Student: Which surface of the target does this nanobody cover?

Tutor: It lies across a largely helical face of an NYN domain-containing protein from Puniceicoccales and reaches a tryptophan-bearing stretch near the C-terminus. All structures and binding outcomes here are computed, not measured.

Student: The target sequence is: MTDHLLIDGYNVLHAWPELRRQMKRSVDGARDNLIETVRVIRSVDGLRITLVFDGKGDKPEVEYPGDDNGFAVLFAPAGISADALIEQIVRKAKKPERCQVISRDNLVIESIRAAGGYGYTPDDLADWVRRCEERQTRTIMNQSKSNNKLWKDSNPWDGLES

The starting nanobody, our initial lead, is: EVQLVESGGGLVQPGGSLRLSCAASGVTFSDNIMGWFRQAPGKGREFVATHVSTSSGSRTNYADSVKGRFTISRDNAGNSVYLQMNSLRAEDTAVYYCLFKELVTSSGGLLFFYWGQGTQVTVSS

The two are predicted to dock like this:
Amino acid sequence: MTDHLLIDGYNVLHAWPELRRQMKRSVDGARDNLIETVRVIRSVDGLRITLVFDGKGDKPEVEYPGDDNGFAVLFAPAGISADALIEQIVRKAKKPERCQVISRDNLVIESIRAAGGYGYTPDDLADWVRRCEERQTRTIMNQSKSNNKLWKDSNPWDGLES
Amino acid sequence: EVQLVESGGGLVQPGGSLRLSCAASGVTFSDNIMGWFRQAPGKGREFVATHVSTSSGSRTNYADSVKGRFTISRDNAGNSVYLQMNSLRAEDTAVYYCLFKELVTSSGGLLFFYWGQGTQVTVSS
């Protein structure tokens, strides 16, 4: 009965070889790719997603790509790491057992489990994304056969409007 | 690794036309999506058009702001996509990015999006 997925963004960017390679060209581009790659979980399974990065400001900043209130990109303020902010969110949650956290750091995973949430790795996230991609691809293939009007519901770029 | 090269941007007067091209290399599967976004200064990225190619056929989709003025097309080999932009307006000024995504993978892989470096389109009187 989990409904909130929290992701340490740089943990995943460094763990997935293709995104790590893309970061050498553009950190912003690799971050955007991560956003769109994990969005399939939002589209298929309907979970809230909070993707957390380190930031530079004196306050936390939040963006909602595609104006979807259920998909947040959160920038931690200077002096607070992304994993510290995630741990704080889970500890302050009314129902921490509804939270799933993605991290490379075993100590963070253990801390989340001690708080009552679930901790998983970037490889676990990749498996989850792959399962959702398989379901989404079946939908796109069927719509391509029958009706262009249905494309909007399966368009992976639906959330990229300004 | 998939690489995308855009071309065809430039300066044009309102009411004019441009044709953008994007060539993809490193494409493994014929079932894929190609398309275009744009980003104006100080704004987020905005969807423009997509072309979905599958073994069962193809489909296009357009943002409401460009319908009737822009046409996306794709060569028969499937590795290049074009955006014909007619009746250009000042608000079409942006960097235009080609996008690519596979719809299938070999086992174990994820379906990542790929972006090019962009091509500048400026509509100015």

Numbering runs sequentially along each chain, with no antibody scheme. In the binder's CDR3, Phe112 nestles among target Trp16, Glu18, Leu19, Asn33 and Thr37. Does Phe112 to Pro compromise binding?

Tutor: Yes, severely, by prediction, and no reliable bound arrangement emerges. Proline probably leaves that pocket underfilled while constraining the loop's backbone.

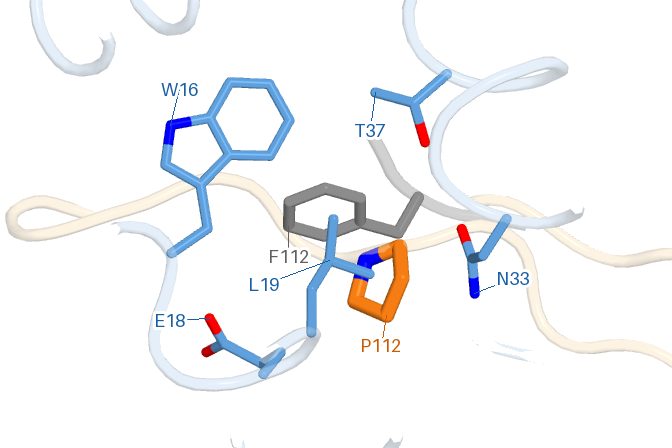
Phe112 to Pro, with the old side chain gray, the new one orange, and target Trp16, Glu18, Leu19, Asn33 and Thr37 blue. Here and below, any dashes link polar atoms that lie close in one sampled model; a bond that most other predictions lack is treated as absent in the text.

Student: Nearby, binder Gly108 and Leu111 make backbone hydrogen bonds to target Arg130 and Glu133 respectively, while Gly109 grazes both. Would Gly108 to Leu, Gly109 to Asn, Leu111 to Arg and Phe112 to Leu make a stronger or weaker candidate?

Tutor: Much weaker, it seems, with no convincing modelled complex. Losing glycine flexibility or the aromatic ring could matter, but their effects cannot be separated.

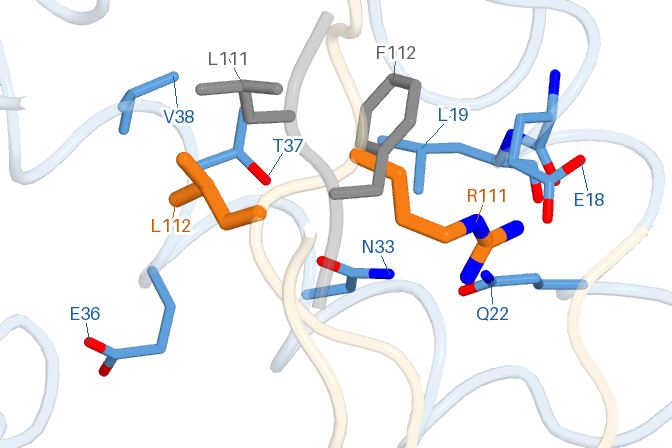
Phe112 to Leu and Leu111 to Arg, overlaid on the earlier pose near target Leu19, Asn33 and Thr37.

Student: Binder Leu110 sits against target Trp16, Ala126, Val129 and Arg130. Does Leu110 to Phe help or hurt?

Tutor: It hurts predicted binding greatly, leaving the placement uncertain. Both side chains are hydrophobic, so this recess probably selects for size and shape.

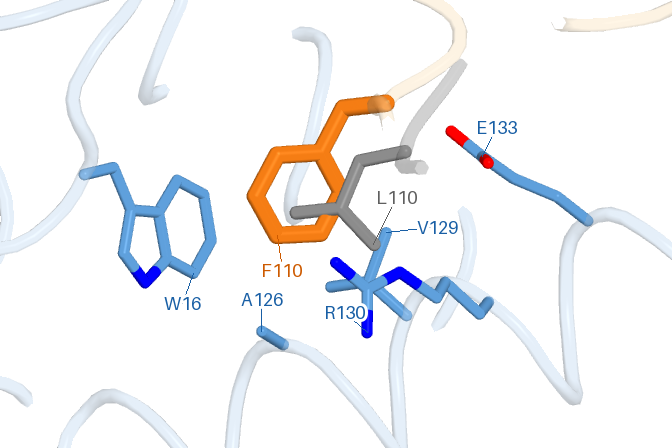
Leu110 to Phe beside target Trp16, Ala126, Val129 and Arg130.

Student: Binder Thr54, in CDR2, touches target Met141, while Ser56 has no steady partner. Binder Leu103 meets target Thr137, Ile140 and Met141, and Tyr114 leans on target Glu18. Would Thr54 to Asp, Ser56 to Glu, Leu103 to Phe and Tyr114 to Arg make binding worse or better?

Tutor: Far worse, as computed, with no dependable pose. New charges near nonpolar surface may be costly, though no single mutation can be blamed.

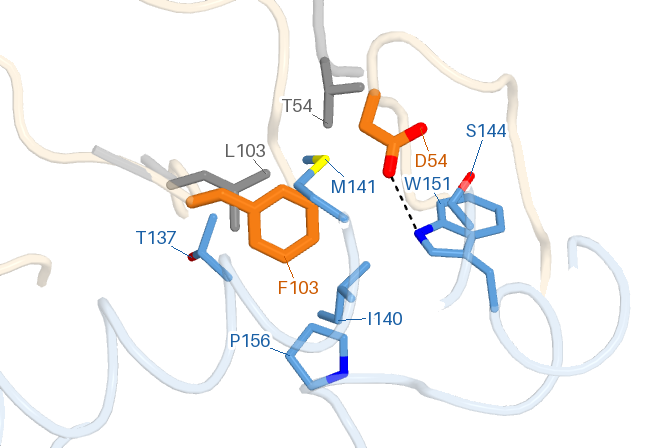
Leu103 to Phe and Thr54 to Asp near target Thr137, Ile140 and Met141.

Student: Is Tyr114 to Lys alone, beside target Glu18, likely to hurt the interaction?

Tutor: Yes, it is predicted to hurt badly. No credible complex appears, so contacts cannot explain why. A nearby opposite charge does not guarantee a useful salt bridge.

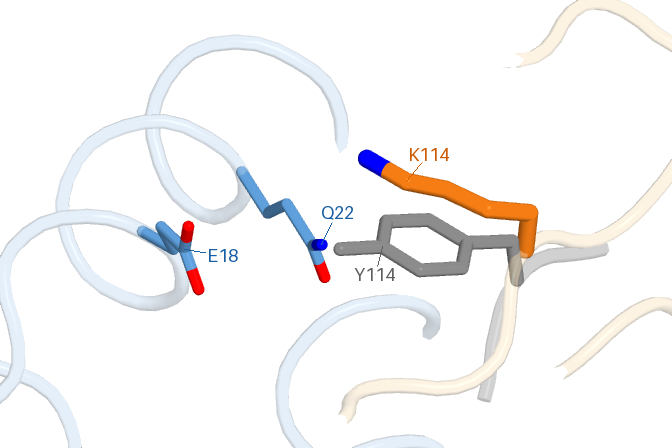
Tyr114 to Lys beside target Glu18 and Gln22.

Student: Binder Ser56 has no lasting contact. Does Ser56 to Tyr compromise binding relative to the current lead?

Tutor: No, it is a predicted improvement and becomes the current lead. Tyr56 rests against target Met141, Ser144 and Lys145, probably because its ring spans a gap that serine cannot. That apparently outweighs losing binder Arg45's packing against target Asp32 and binder Gly108's hydrogen bond to target Arg130.

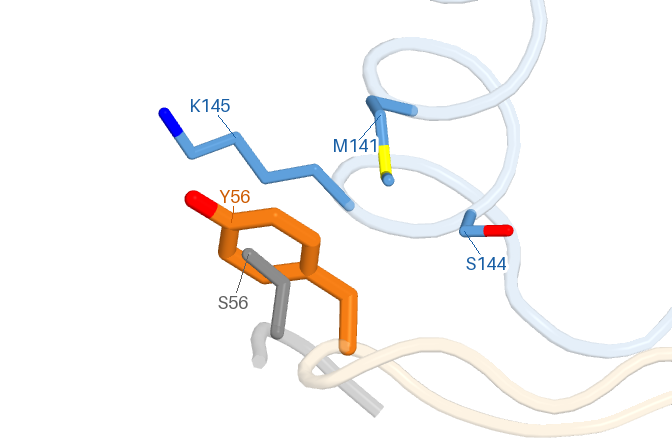
Ser56 to Tyr with target Met141, Ser144 and Lys145.

Student: Binder Thr54 now touches target Met141 and Ser144, and Leu103 meets target Thr137 and Ile140. Binder Leu110 and Tyr114 keep their partners. Would Thr54 to Leu, Leu103 to Val, Leu110 to Val and Tyr114 to Leu give a stronger or weaker candidate?

Tutor: A far weaker one in the predictions, without a settled pose. The shorter valines may fail to reach surfaces the leucines cover, although the other mutations could contribute.

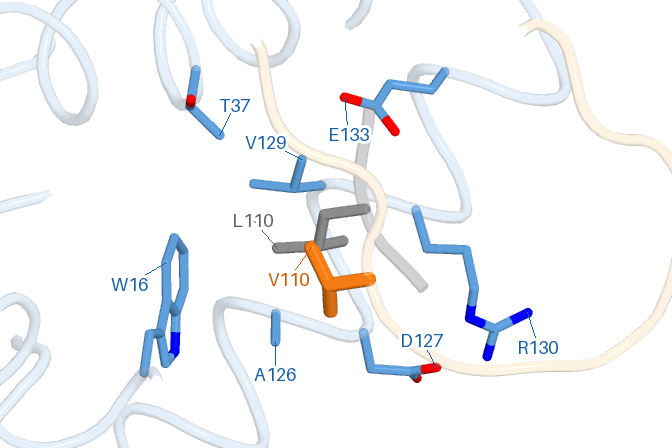
Leu110 to Val among target Trp16, Ala126, Val129 and Arg130.

Student: Binder Val52 touches target Trp151, and Ser107 has no regular partner. Binder Phe113 contacts target Asn33, Glu36, Pro156 and Trp157, with backbone hydrogen bonds to Gln22 and Asn33. Does combining Val52 to Arg, Leu103 to Ser, Ser107 to Leu and Phe113 to Tyr help or hurt?

Tutor: It hurts sharply in the model, which cannot place the binder reliably. Making several hydrophobic contact residues more polar is a plausible cause.

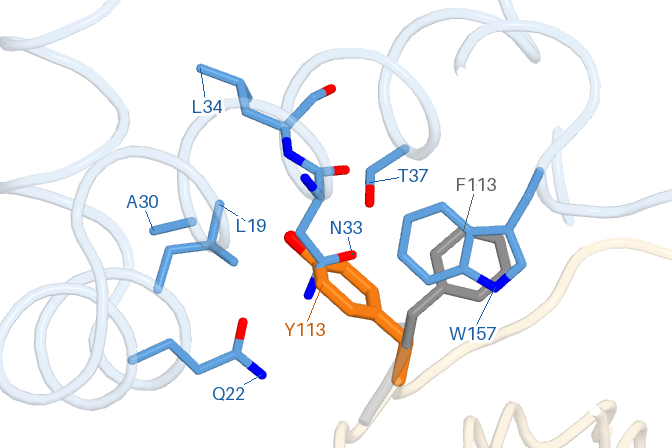
Phe113 to Tyr, superimposed on the earlier pose near target Gln22, Asn33 and Trp157.

Student: Binder Thr50 only brushes target Asn155 and Pro156. Suppose Thr50 to Trp joins Thr54 to Leu, Leu103 to Thr and Phe113 to Trp, at the contacts already described. Is binding worse or better?

Tutor: Much worse, by prediction. Trp50 gains target Trp151 and Asn155, and Leu54 retains target Met141. However, Thr103 and Trp113 keep only backbone hydrogen bonds, to target Thr137 and Asn33, and some packing elsewhere disappears. The new contacts seemingly cannot repay those losses.

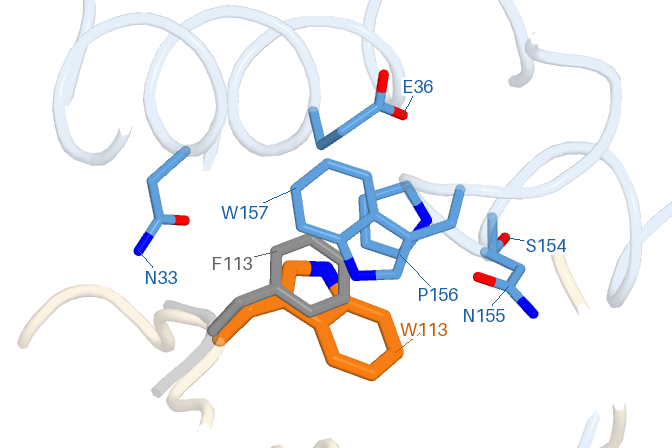
Phe113 to Trp near target Asn33, Glu36, Pro156 and Trp157.

Student: Is Val52 to Ser, where the binder meets target Trp151, likely to hurt?

Tutor: Yes, the expected loss is large, and no clear pose remains. A small polar side chain is probably a poor substitute for valine against that indole ring.

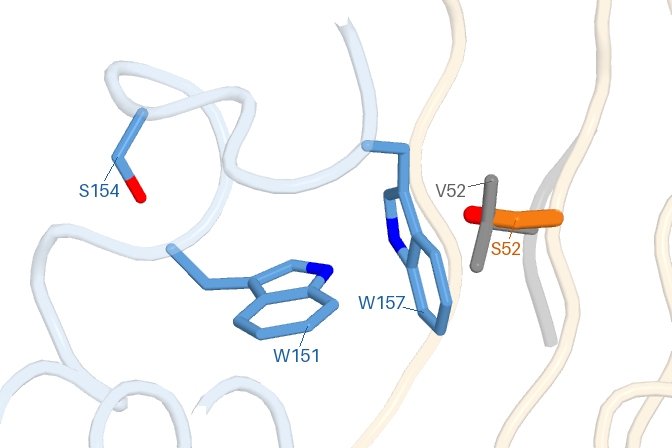
Val52 to Ser with target Trp151, Ser154 and Trp157.

Student: Binder Leu110 still touches target Trp16, Ala126, Val129 and Arg130. With Tyr56 present, does Leu110 to Phe compromise binding?

Tutor: Yes, predicted binding again falls steeply, with no trustworthy arrangement. The added CDR2 contact apparently cannot rescue a poor fit here.

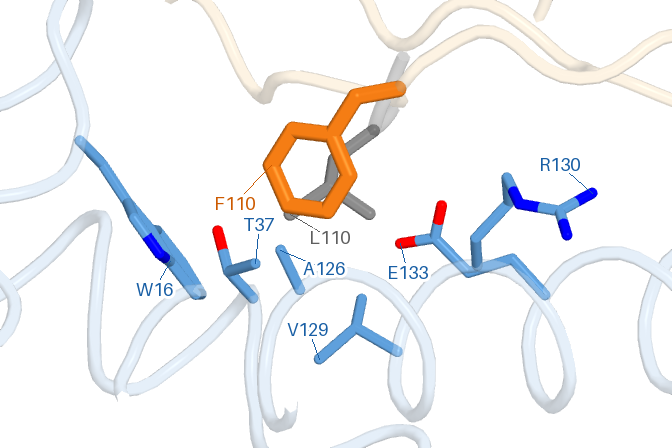
Leu110 to Phe near target Trp16, Thr37, Val129 and Arg130.

Student: Binder Ile33, in CDR1, touches target Pro156, and Arg59 hydrogen-bonds to target Trp151 and Ser154. Binder Lys101 lacks a steady partner, while Tyr114 still meets target Glu18. Would Ile33 to Val, Arg59 to Met, Lys101 to Arg and Tyr114 to Thr be stronger or weaker?

Tutor: Stronger, the predictions suggest, and all four carry into the current lead. The pose shifts: Val33 meets target Trp157, Met59 lies against target Ile140, Gln143 and Ser144, and Arg101 hydrogen-bonds to target Gln136. Thr114 has no stable contact. The framework gains packing against target Asp32, Glu36 and Asn155, while contacts with target Gln22 and Glu161 disappear. Flexible, nonpolar methionine may suit that helix face, but credit belongs to the group.

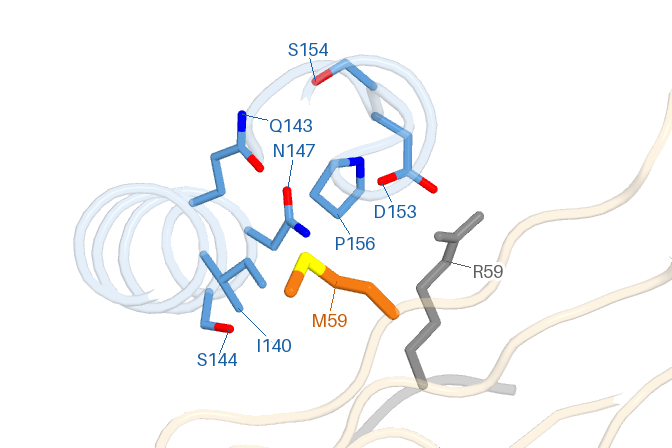
Arg59 to Met beside target Ile140, Gln143 and Ser144.

Student: Binder Tyr56 now touches target Ser144 and Lys145, and Phe113 meets target Asn33, Glu36 and Trp157. With binder Arg101 and Leu110 placed as described, do Tyr56 to Arg, Arg101 to Ser, Leu110 to Ser and Phe113 to His help or hurt?

Tutor: They hurt computed binding heavily, leaving the pose unresolved. Together they probably strip away hydrophobic packing and the hydrogen bond to target Gln136.

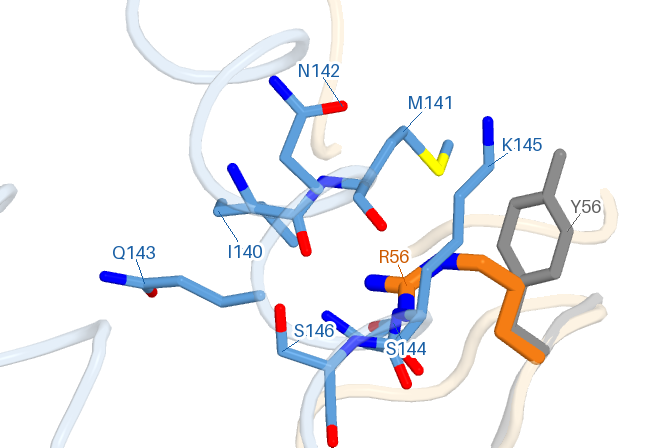
Tyr56 to Arg, overlaid on the earlier pose near target Met141, Ser144 and Lys145.

Student: Binder Leu103 covers target Ile140 and Met141, with a backbone hydrogen bond to Thr137. Hypothetically, would Leu103 to Tyr make binding worse or better?

Tutor: Far worse, as modelled. Tyr103 keeps those same contacts, so they do not explain the drop. The pose shifts, perhaps to accommodate the larger ring.

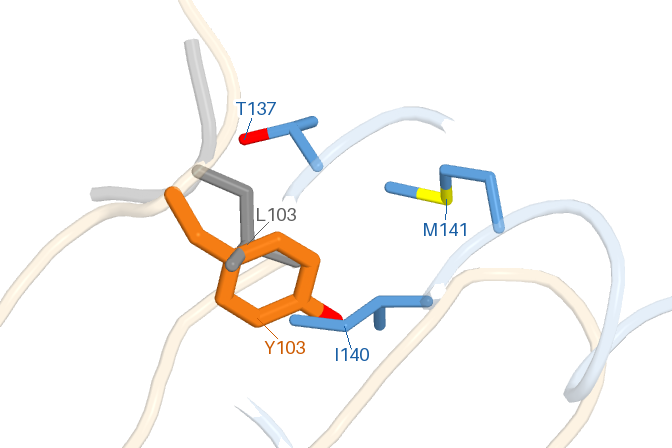
Leu103 to Tyr with target Thr137, Ile140 and Met141.

Student: Binder Val52 now just skims target Ile140, Thr54 hydrogen-bonds to target Ser144, and Met59 lies along the same helix. Binder Leu111 holds target Glu133. Are Val52 to Arg, Thr54 to Ser, Met59 to Arg and Leu111 to Gly likely to hurt?

Tutor: Yes, a major loss is predicted, with no well-defined complex. The arginines might crowd the helix, or glycine might loosen CDR3.

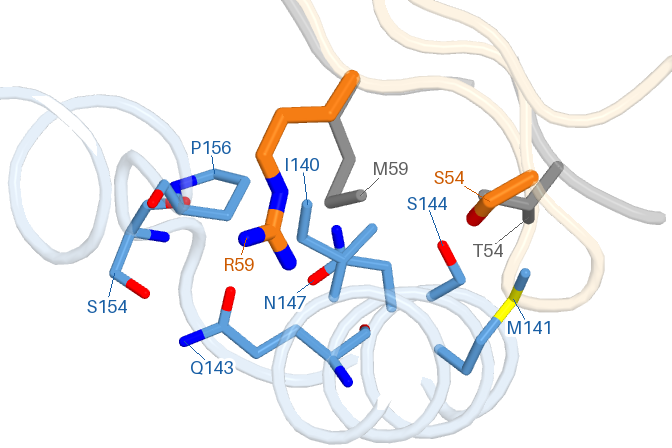
Met59 to Arg and Thr54 to Ser, placed on the earlier pose near target Ile140, Met141 and Ser144.

Student: Binder Gly108 lightly touches target Arg130, while binder Leu103, Leu111 and Phe113 sit as before. Do Leu103 to Gln, Gly108 to His, Leu111 to Phe and Phe113 to Leu compromise binding?

Tutor: Yes, drastically in the model, and no secure placement emerges. Reshaping so much of CDR3 may disturb both its packing and its backbone hydrogen bonds.

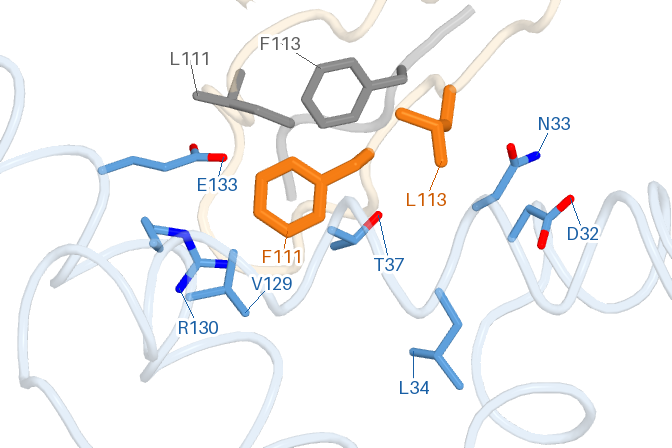
Phe113 to Leu and Leu111 to Phe near target Asn33, Thr37 and Glu133.

Student: Binder Leu99, in CDR3, makes no consistent target contact. Would the Leu99 to Tyr variant be stronger or weaker?

Tutor: Stronger, by prediction, so it becomes the current lead. Tyr99 has no steady target contact either, and binder Phe113 loses target Trp157, so the contacts offer no clear explanation. Tyrosine might support the loop's shape.

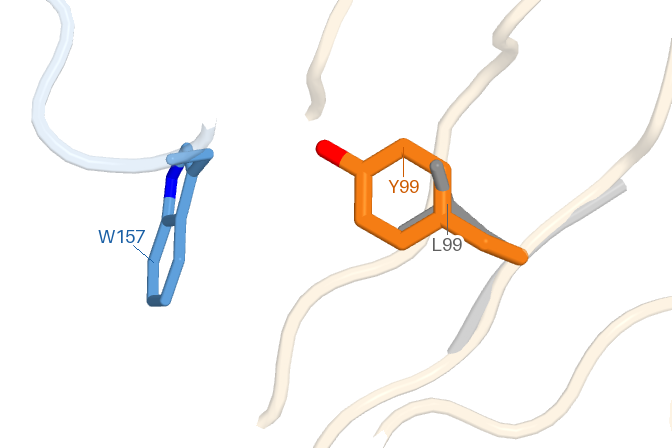
Leu99 to Tyr with target Trp157.

Student: Which design is best overall?

Tutor: The one carrying Ile33 to Val, Ser56 to Tyr, Arg59 to Met, Leu99 to Tyr, Lys101 to Arg and Tyr114 to Thr. Its predicted binding is far better than the starting nanobody's, and its interface is modelled with confidence.

Its sequence is: EVQLVESGGGLVQPGGSLRLSCAASGVTFSDNVMGWFRQAPGKGREFVATHVSTSYGSMTNYADSVKGRFTISRDNAGNSVYLQMNSLRAEDTAVYYCYFRELVTSSGGLLFFTWGQGTQVTVSS

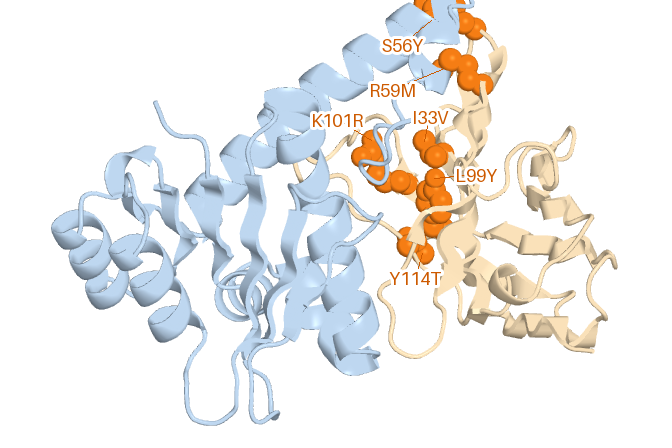
The whole final complex, with the target pale blue, the binder pale orange and side chains that differ from the start as orange spheres.

Student: What does this target want from a binder?

Tutor: The predictions favor a closely fitted, hydrophobic CDR3: Phe112 among target Trp16, Leu19 and Thr37, Leu110 against target Ala126 and Val129, and Leu103 on target Ile140. Backbone hydrogen bonds from binder positions 103, 108, 111 and 113 fasten that loop to target Thr137, Arg130, Glu133 and Asn33.

Around this core, they favor tyrosine at binder position 56, reaching target Ser144 and Lys145, and at 99, for less clear reasons. Binder Val33, Met59, Arg101 and Thr114 are favored as a set, supplying nonpolar packing and a hydrogen bond to target Gln136.

In the binder, they argue against proline at 112, phenylalanine at 110, tyrosine at 103, lysine at 114 and serine at 52, and against replacing several of CDR3's contact residues at once.